The target is a bacterial glyoxalase. Its binding site combines helical surfaces, exposed strand residues and loops that carry both charged and nonpolar side chains.

Target sequence: MTNRSAPPSSVIPVLRYPDIVAVAAWLKTAFGFRERLRIGGNHRIQMHASGGHLVLHQADIEPSRSVSIMIRTDRIDELFETAVSHGAVALQAPQTHMFGERQCTLQDPFGQVWNFTQTVEDVDPASWGGEAIEL

The starting binder was an antibody Fv: VH: QVQLQESGPGLVKPSETLSLTCTVSGFSVSDYPLHWVRQAPGKGLEWLGVIGWLDKTNYNTPFTSRLTISVDTSKNQFSLKLSSVTAADTAVYYCARQRNAVLDHWGQGTLVTVSS VL: EIVLTQSPDFQSVTPKEKVTITCRASQSVDIFLHWYQQKPDQSPKLLIKHVSKLVSGIPSRFSGSGSGTDFTLTINSLEAEDAATYYCQQMFKYPFTFGQGTKLEIK

Modelled complex:
Amino acid sequence: MTNRSAPPSSVIPVLRYPDIVAVAAWLKTAFGFRERLRIGGNHRIQMHASGGHLVLHQADIEPSRSVSIMIRTDRIDELFETAVSHGAVALQAPQTHMFGERQCTLQDPFGQVWNFTQTVEDVDPASWGGEAIEL
Amino acid sequence: QVQLQESGPGLVKPSETLSLTCTVSGFSVSDYPLHWVRQAPGKGLEWLGVIGWLDKTNYNTPFTSRLTISVDTSKNQFSLKLSSVTAADTAVYYCARQRNAVLDHWGQGTLVTVSS
Amino acid sequence: EIVLTQSPDFQSVTPKEKVTITCRASQSVDIFLHWYQQKPDQSPKLLIKHVSKLVSGIPSRFSGSGSGTDFTLTINSLEAEDAATYYCQQMFKYPFTFGQGTKLEIK
């Protein structure tokens, strides 16, 4: 059973920011996200985020640095350059890791930490010290 | 409660390094991006650069080779160094805090004159 | 680099008048356009963030409007204390830039 008013993803991050209209505008430009639905004008904004979904929640609170959101992308280098040019802080520039992912870490101008990952190779966990449990 | 205050020498000789410190209170320098902005006498505001989370910086293009912004967390301060100054660097220098992608609090400013 | 051009550069105004200051960006800055007030011998003070959001403690006679490239700051009933220089600023794309300023004086 579907509800067009709700994001269909099973896991939906709810991110609190003091000005979610400004955040939504920035995420569209920097990360290519798109608005899905606005609730109460500027109380909540649903976003399409790289095939998944998230909710921006209006609250007078700073984003926590203890939480980051990992997003898959097919264009990590382009995304990184665009985001940094629009005021994101590059906590970690794109690097390709021995486990087959190219990753970067960005902090948006409002303080939220984002991780981006792009698969560049299918790598057996055993080849780099990983332990497969239930793949 | 939130306060920023610039300090440093008011007079710097040409070719030397201009060095300023901004002391902050009411917040930690590690929690917000921090900016330097200057204003030449009788002129408008000019953005110099920012130091953000994990001491990551971005500098305005004309200053990339001469400007260094750094943080001292133990003193709750951040600083500006501008090397090889000329008379064109004479200005009031402001520090400012970024919150919600805007400069919400500014220091009082300090005049630095570059003269022989 | 995004250039912000304000108009007018200078205006002599009478108390109680409505004053309009414009800011035009050389390319879109979306909603990341802010307004600051700088009184003589003082530091700039944030008035309006993100085009139209009035900062807490700023009198309601101040308002902002616009989007993309064309923005307006309005003072609906000028007070003598509003004599100052006003700057628009974009924080959309590095390097961040300010308009050249608009100076208001009281007649």

Binder residues are marked HC (heavy chain) or LC (light chain), and unmarked residues belong to the target. Numbering runs sequentially along each chain. All structures and binding outcomes here were computed, not measured.

## Mutant 1: HC A101W + LC K93H

With HC A101W + LC K93H, predicted binding was much weaker than for the starting design. HC A101 had rested against F110, and tryptophan also reached W26, H86, G87 and P109. LC H93 kept lysine's contacts with S85 and H86, while HC K56 lost L91. The indole may have crowded the interface, though neither change was tested alone.

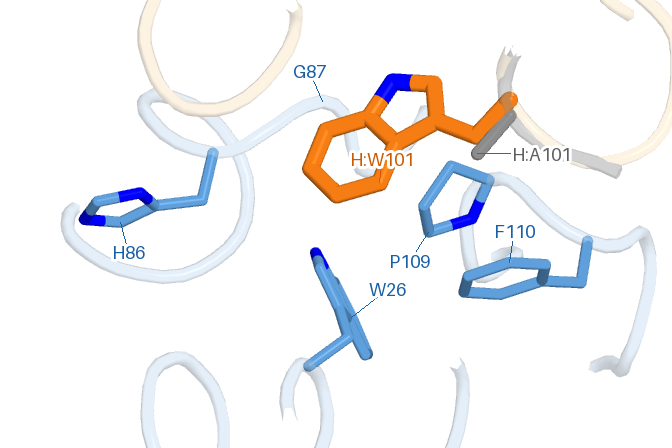
HC A101W, with the old side chain in gray, the new in orange, and target residues including W26, P109 and F110 in blue. These views use one predicted model apiece and draw its polar contacts as dashes; the text goes by what most predictions agree on, which may be fewer bonds.

## Mutant 2: HC K56L

HC K56L greatly underperformed the starting design in silico. The lysine had lain against V89 and L91. Its long, flexible chain may suit that surface better than branched leucine, but the mutant could not be placed reliably on the target.

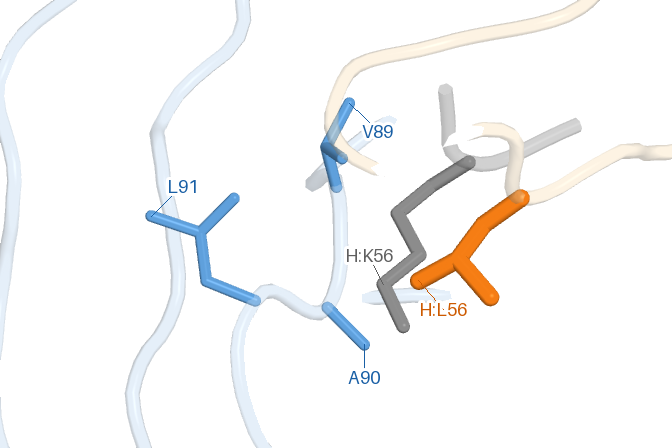
HC K56L beside target V89, A90 and L91.

## Mutant 3: LC I31A + LC K93D

LC I31A + LC K93D made predicted binding far weaker than the starting design's. LC I31 had covered V21, A22 and A25, and LC K93 had touched S85 and H86. No dependable complex emerged, so lost nonpolar surface and the reversed charge are only possible causes.

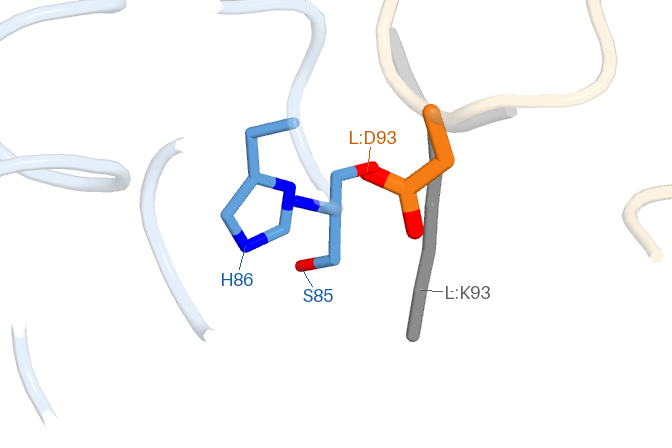
LC K93D near target S85 and H86.

## Mutant 4: HC L54I

HC L54I underperformed the starting design in silico. Both isomers touched L91, but nearby HC K56 lost its own contact there. Branching closer to the backbone may have shifted how the loop sat.

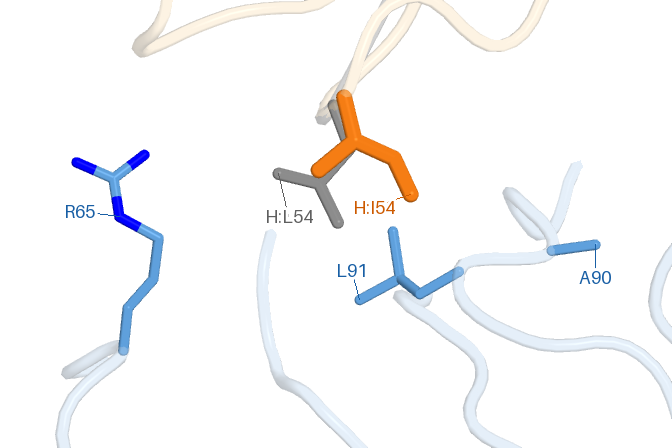
HC L54I with target R65, A90 and L91.

## Mutant 5: HC A101W + LC Y94S

For HC A101W + LC Y94S, predicted binding fell far below the starting design's. Originally, HC A101 met F110, while LC Y94 leaned on G87 and shared a backbone hydrogen bond with S85. The mutant's binding geometry was uncertain. Both mutants carrying HC W101 fared poorly, which suggests limited room there without proving it.

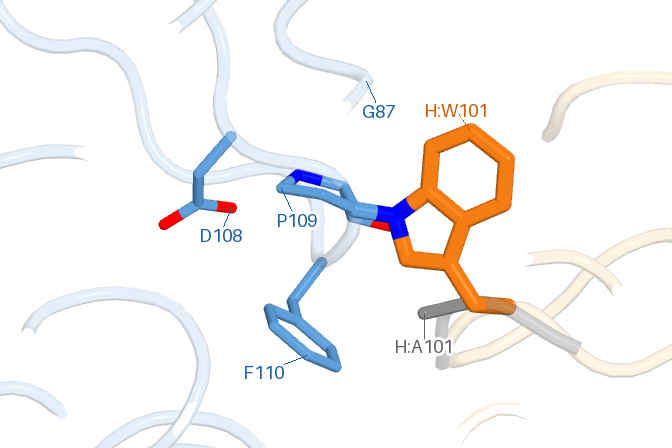
HC A101W among target G87, D108, P109 and F110.

## Mutant 6: HC R99L + LC F32W

HC R99L + LC F32W underperformed the starting design by a wide margin in silico. HC R99 had formed salt bridges with D60 and E62, which leucine cannot make. LC F32 had nestled against A22, A25 and W26, where tryptophan might be too large. With no trustworthy model of the complex, either change could be responsible.

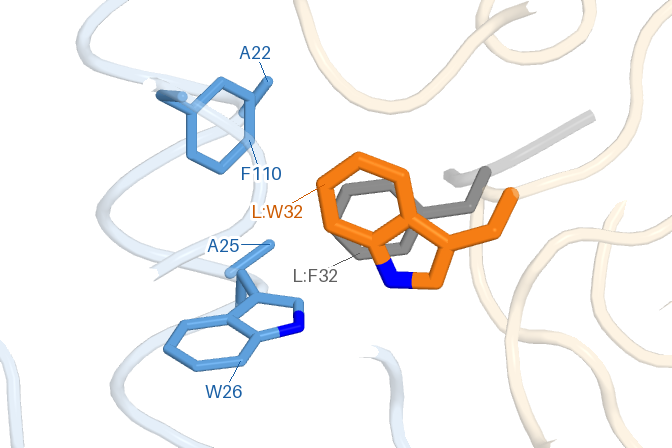
LC F32W beside target A22, A25, W26 and F110.

## Mutant 7: HC S30D + HC Y32H

HC S30D + HC Y32H left predicted binding about the same, so the starting design remained the running best. HC S30 had only grazed R65, whereas aspartate made a backbone hydrogen bond to it. HC H32 brushed E62 as lightly as tyrosine had. This edge of the interface seemed tolerant.

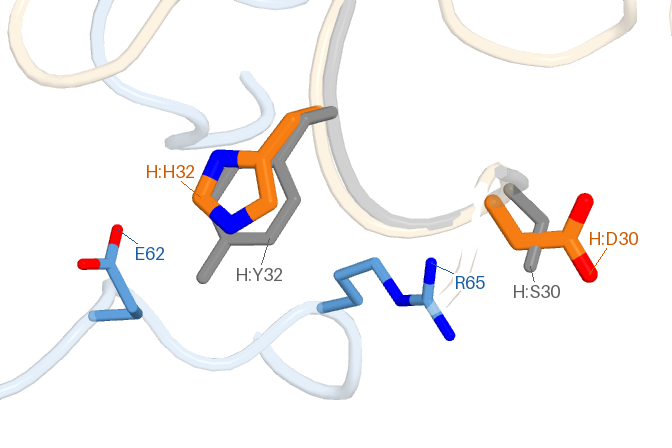
HC S30D + HC Y32H near target E62 and R65.

## Mutant 8: HC W53Y + HC N100A

HC W53Y + HC N100A outperformed the starting design in silico and became the running best. HC W53 had spread across R65, V89, Q107, P109 and G111, while the smaller tyrosine settled against R65, L91 and Q107. At HC 100, asparagine's contact with P18 gave way to alanine's with F110, a natural partner for a methyl group. HC Y32 also closed in on E62. Either change, or both, may have improved the fit.

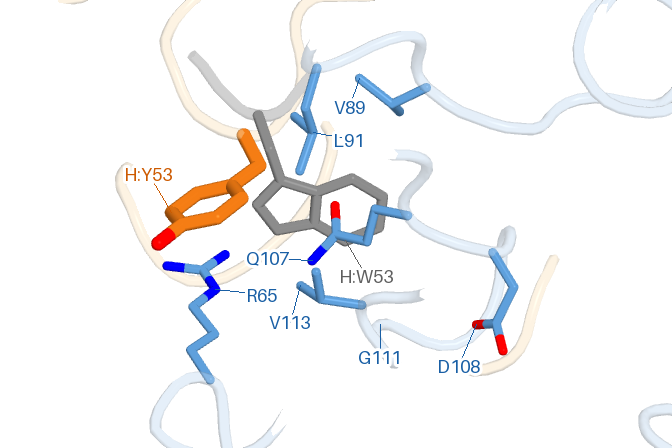
HC W53Y among target residues including R65, V89, L91 and Q107.

## Mutant 9: HC R99H + LC F92Y

Predicted binding with HC R99H + LC F92Y was weaker than for the running best. Histidine hydrogen-bonded to E62 but gave up arginine's salt bridges to D60 and E62, and HC Y32 slipped off E62. LC Y92 touched T29 and H86 just as phenylalanine had, making the lost charge pairing the likelier cause.

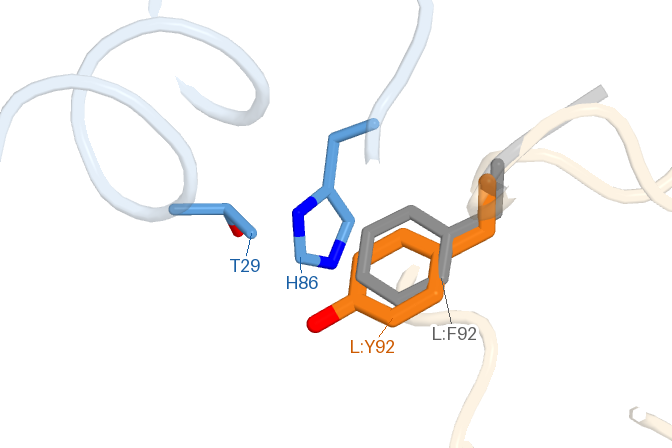
LC F92Y next to target T29 and H86.

## Mutant 10: LC Y94L

LC Y94L gave stronger predicted binding and was carried forward alongside HC W53Y + HC N100A. Like tyrosine, leucine rested on G87 and made a backbone hydrogen bond with S85. That bond needs no aromatic ring, but the unchanged contacts do not explain the gain.

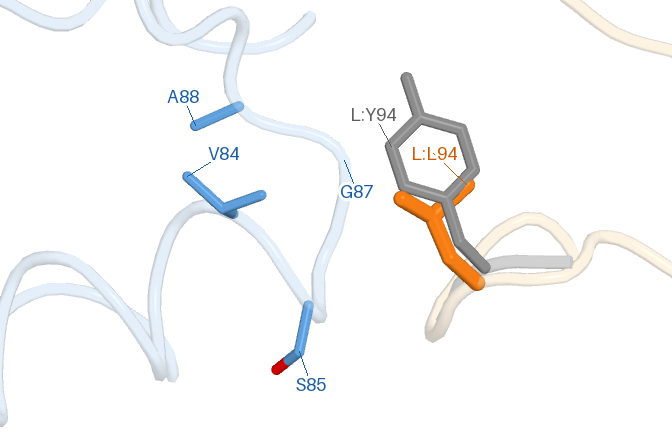
LC Y94L with target V84, S85, G87 and A88.

## Mutant 11: HC A100K

HC A100K sharply underperformed the running best in silico. Lysine exchanged alanine's F110 contact for one with P18 and a salt bridge to D60. Meanwhile, HC D31 lost its salt bridge to R65, and HC Y32 and HC R99 no longer pressed against E62. The new ion pair apparently cost more in disturbed neighbors than it returned.

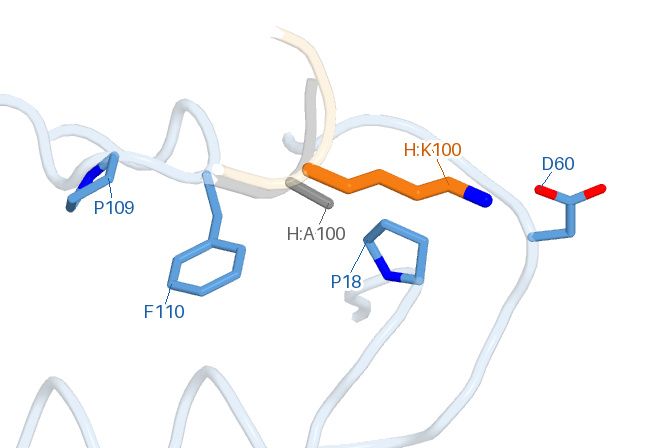
HC A100K near target P18, D60, P109 and F110.

## Mutant 12: LC D30L + LC K53M

LC D30L + LC K53M weakened predicted binding relative to the running best. At LC 30, both residues merely skimmed A25 and T29. Neutral methionine could not keep LC K53's salt bridge to D19, although LC K49 formed one instead. That exchange or a largely exposed leucine could have been the cost.

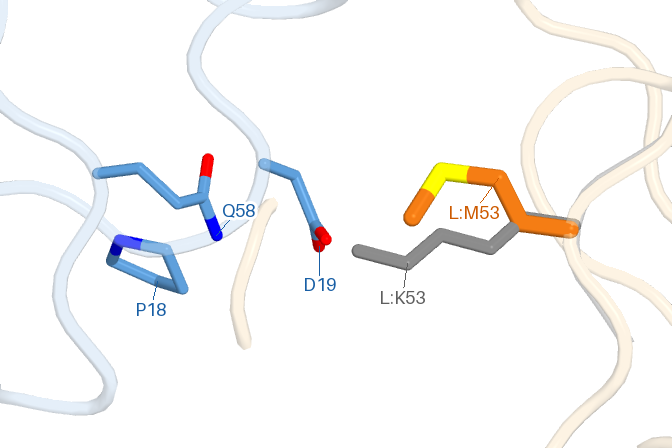
LC K53M beside target P18, D19 and Q58.

## Mutant 13: HC D31N + LC K53S

HC D31N + LC K53S roughly matched the running best in silico and was not kept. Asparagine preserved the backbone hydrogen bond to R65 and replaced aspartate's salt bridge with a hydrogen bond. Serine lost LC K53's pairing with D19 and found no lasting partner. Neither salt bridge therefore looked essential, so losing the D19 pairing probably does not explain mutant 12 alone.

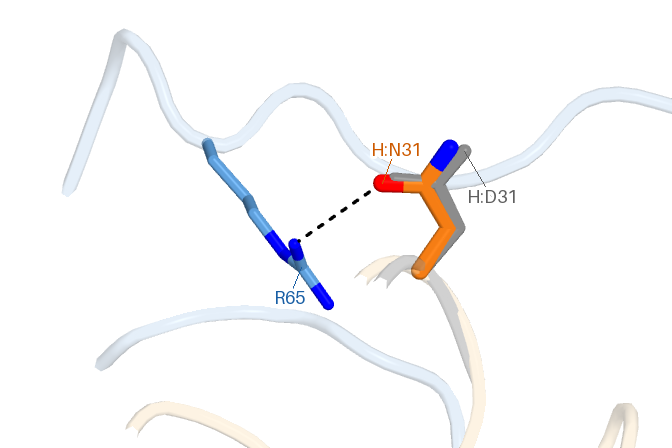
HC D31N next to target R65.

## Mutant 14: HC Y53Q

With HC Y53Q, predicted binding was weaker than for the running best. Glutamine still touched R65, L91 and Q107, and added a hydrogen bond to Q107. A flat, rigid ring probably fills this patch better than a flexible amide.

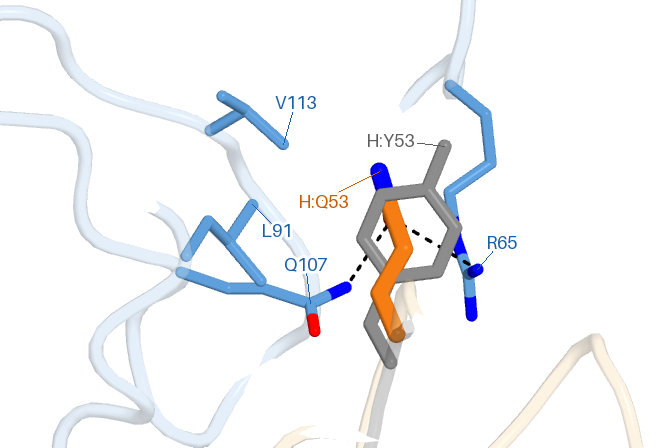
HC Y53Q among target R65, L91, Q107 and V113.

## Mutant 15: HC P33M

HC P33M outperformed the running best in silico and was kept. Proline had made no persistent contact, but methionine reached V89, Q107 and P109, plausibly filling a gap with its long nonpolar chain. HC Y53 also gained hydrogen bonds to Q107 and the G111 backbone. These gains seemingly outweighed HC L54 leaving L91, HC K56 leaving V89, and HC D31 losing its backbone hydrogen bond to R65.

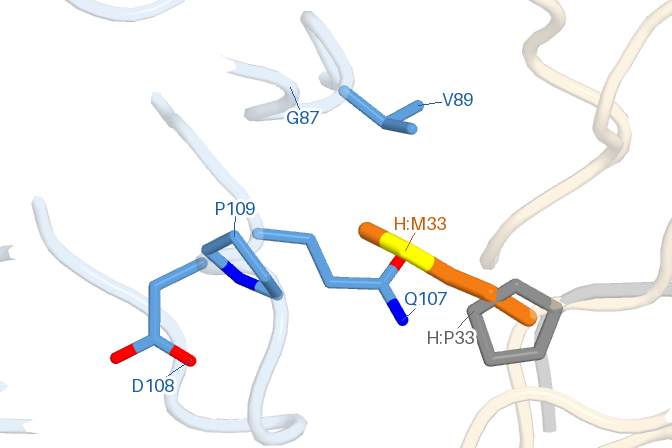
HC P33M with target residues including V89, Q107 and P109.

## The final design

The overall best carried HC P33M + HC W53Y + HC N100A + LC Y94L. Its predicted binding was far stronger than the starting design's, and its interface was modelled with confidence.

Final sequence: VH: QVQLQESGPGLVKPSETLSLTCTVSGFSVSDYMLHWVRQAPGKGLEWLGVIGYLDKTNYNTPFTSRLTISVDTSKNQFSLKLSSVTAADTAVYYCARQRAAVLDHWGQGTLVTVSS VL: EIVLTQSPDFQSVTPKEKVTITCRASQSVDIFLHWYQQKPDQSPKLLIKHVSKLVSGIPSRFSGSGSGTDFTLTINSLEAEDAATYYCQQMFKLPFTFGQGTKLEIK

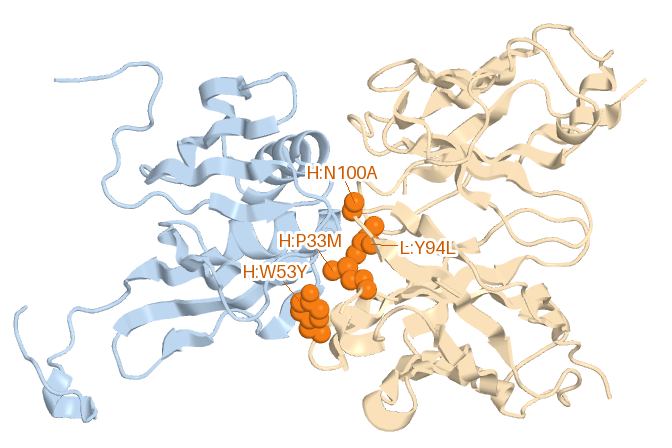
The whole final complex, with the target in pale blue, the binder in pale orange and the changed side chains as orange spheres.

## What this target wants

The predictions favor a close fit around the target's strands and the P109 and F110 loop. That means methionine at HC 33, tyrosine at HC 53, leucine at HC 54, lysine at HC 56, and small alanines at HC 100 and HC 101 against F110. HC Q98 supplies a hydrogen bond to the P109 backbone. Arginine at HC 99 appears to suit acidic D60 and E62, whereas the charges at HC 31 and LC 53 look more dispensable.

On the helices, the favored design keeps nonpolar LC I31, LC F32 and LC F92, along with LC K93. Leucine is preferred to tyrosine at LC 94, where the backbone bonds to S85.

The predictions argue against lysine at HC 100, glutamine at HC 53, isoleucine at HC 54 and leucine at HC 56. Paired changes also caution, less directly, against bulk at HC 101 and removing HC R99. An added salt bridge or hydrogen bond is no guarantee of stronger predicted binding, especially when it disturbs the surrounding packing.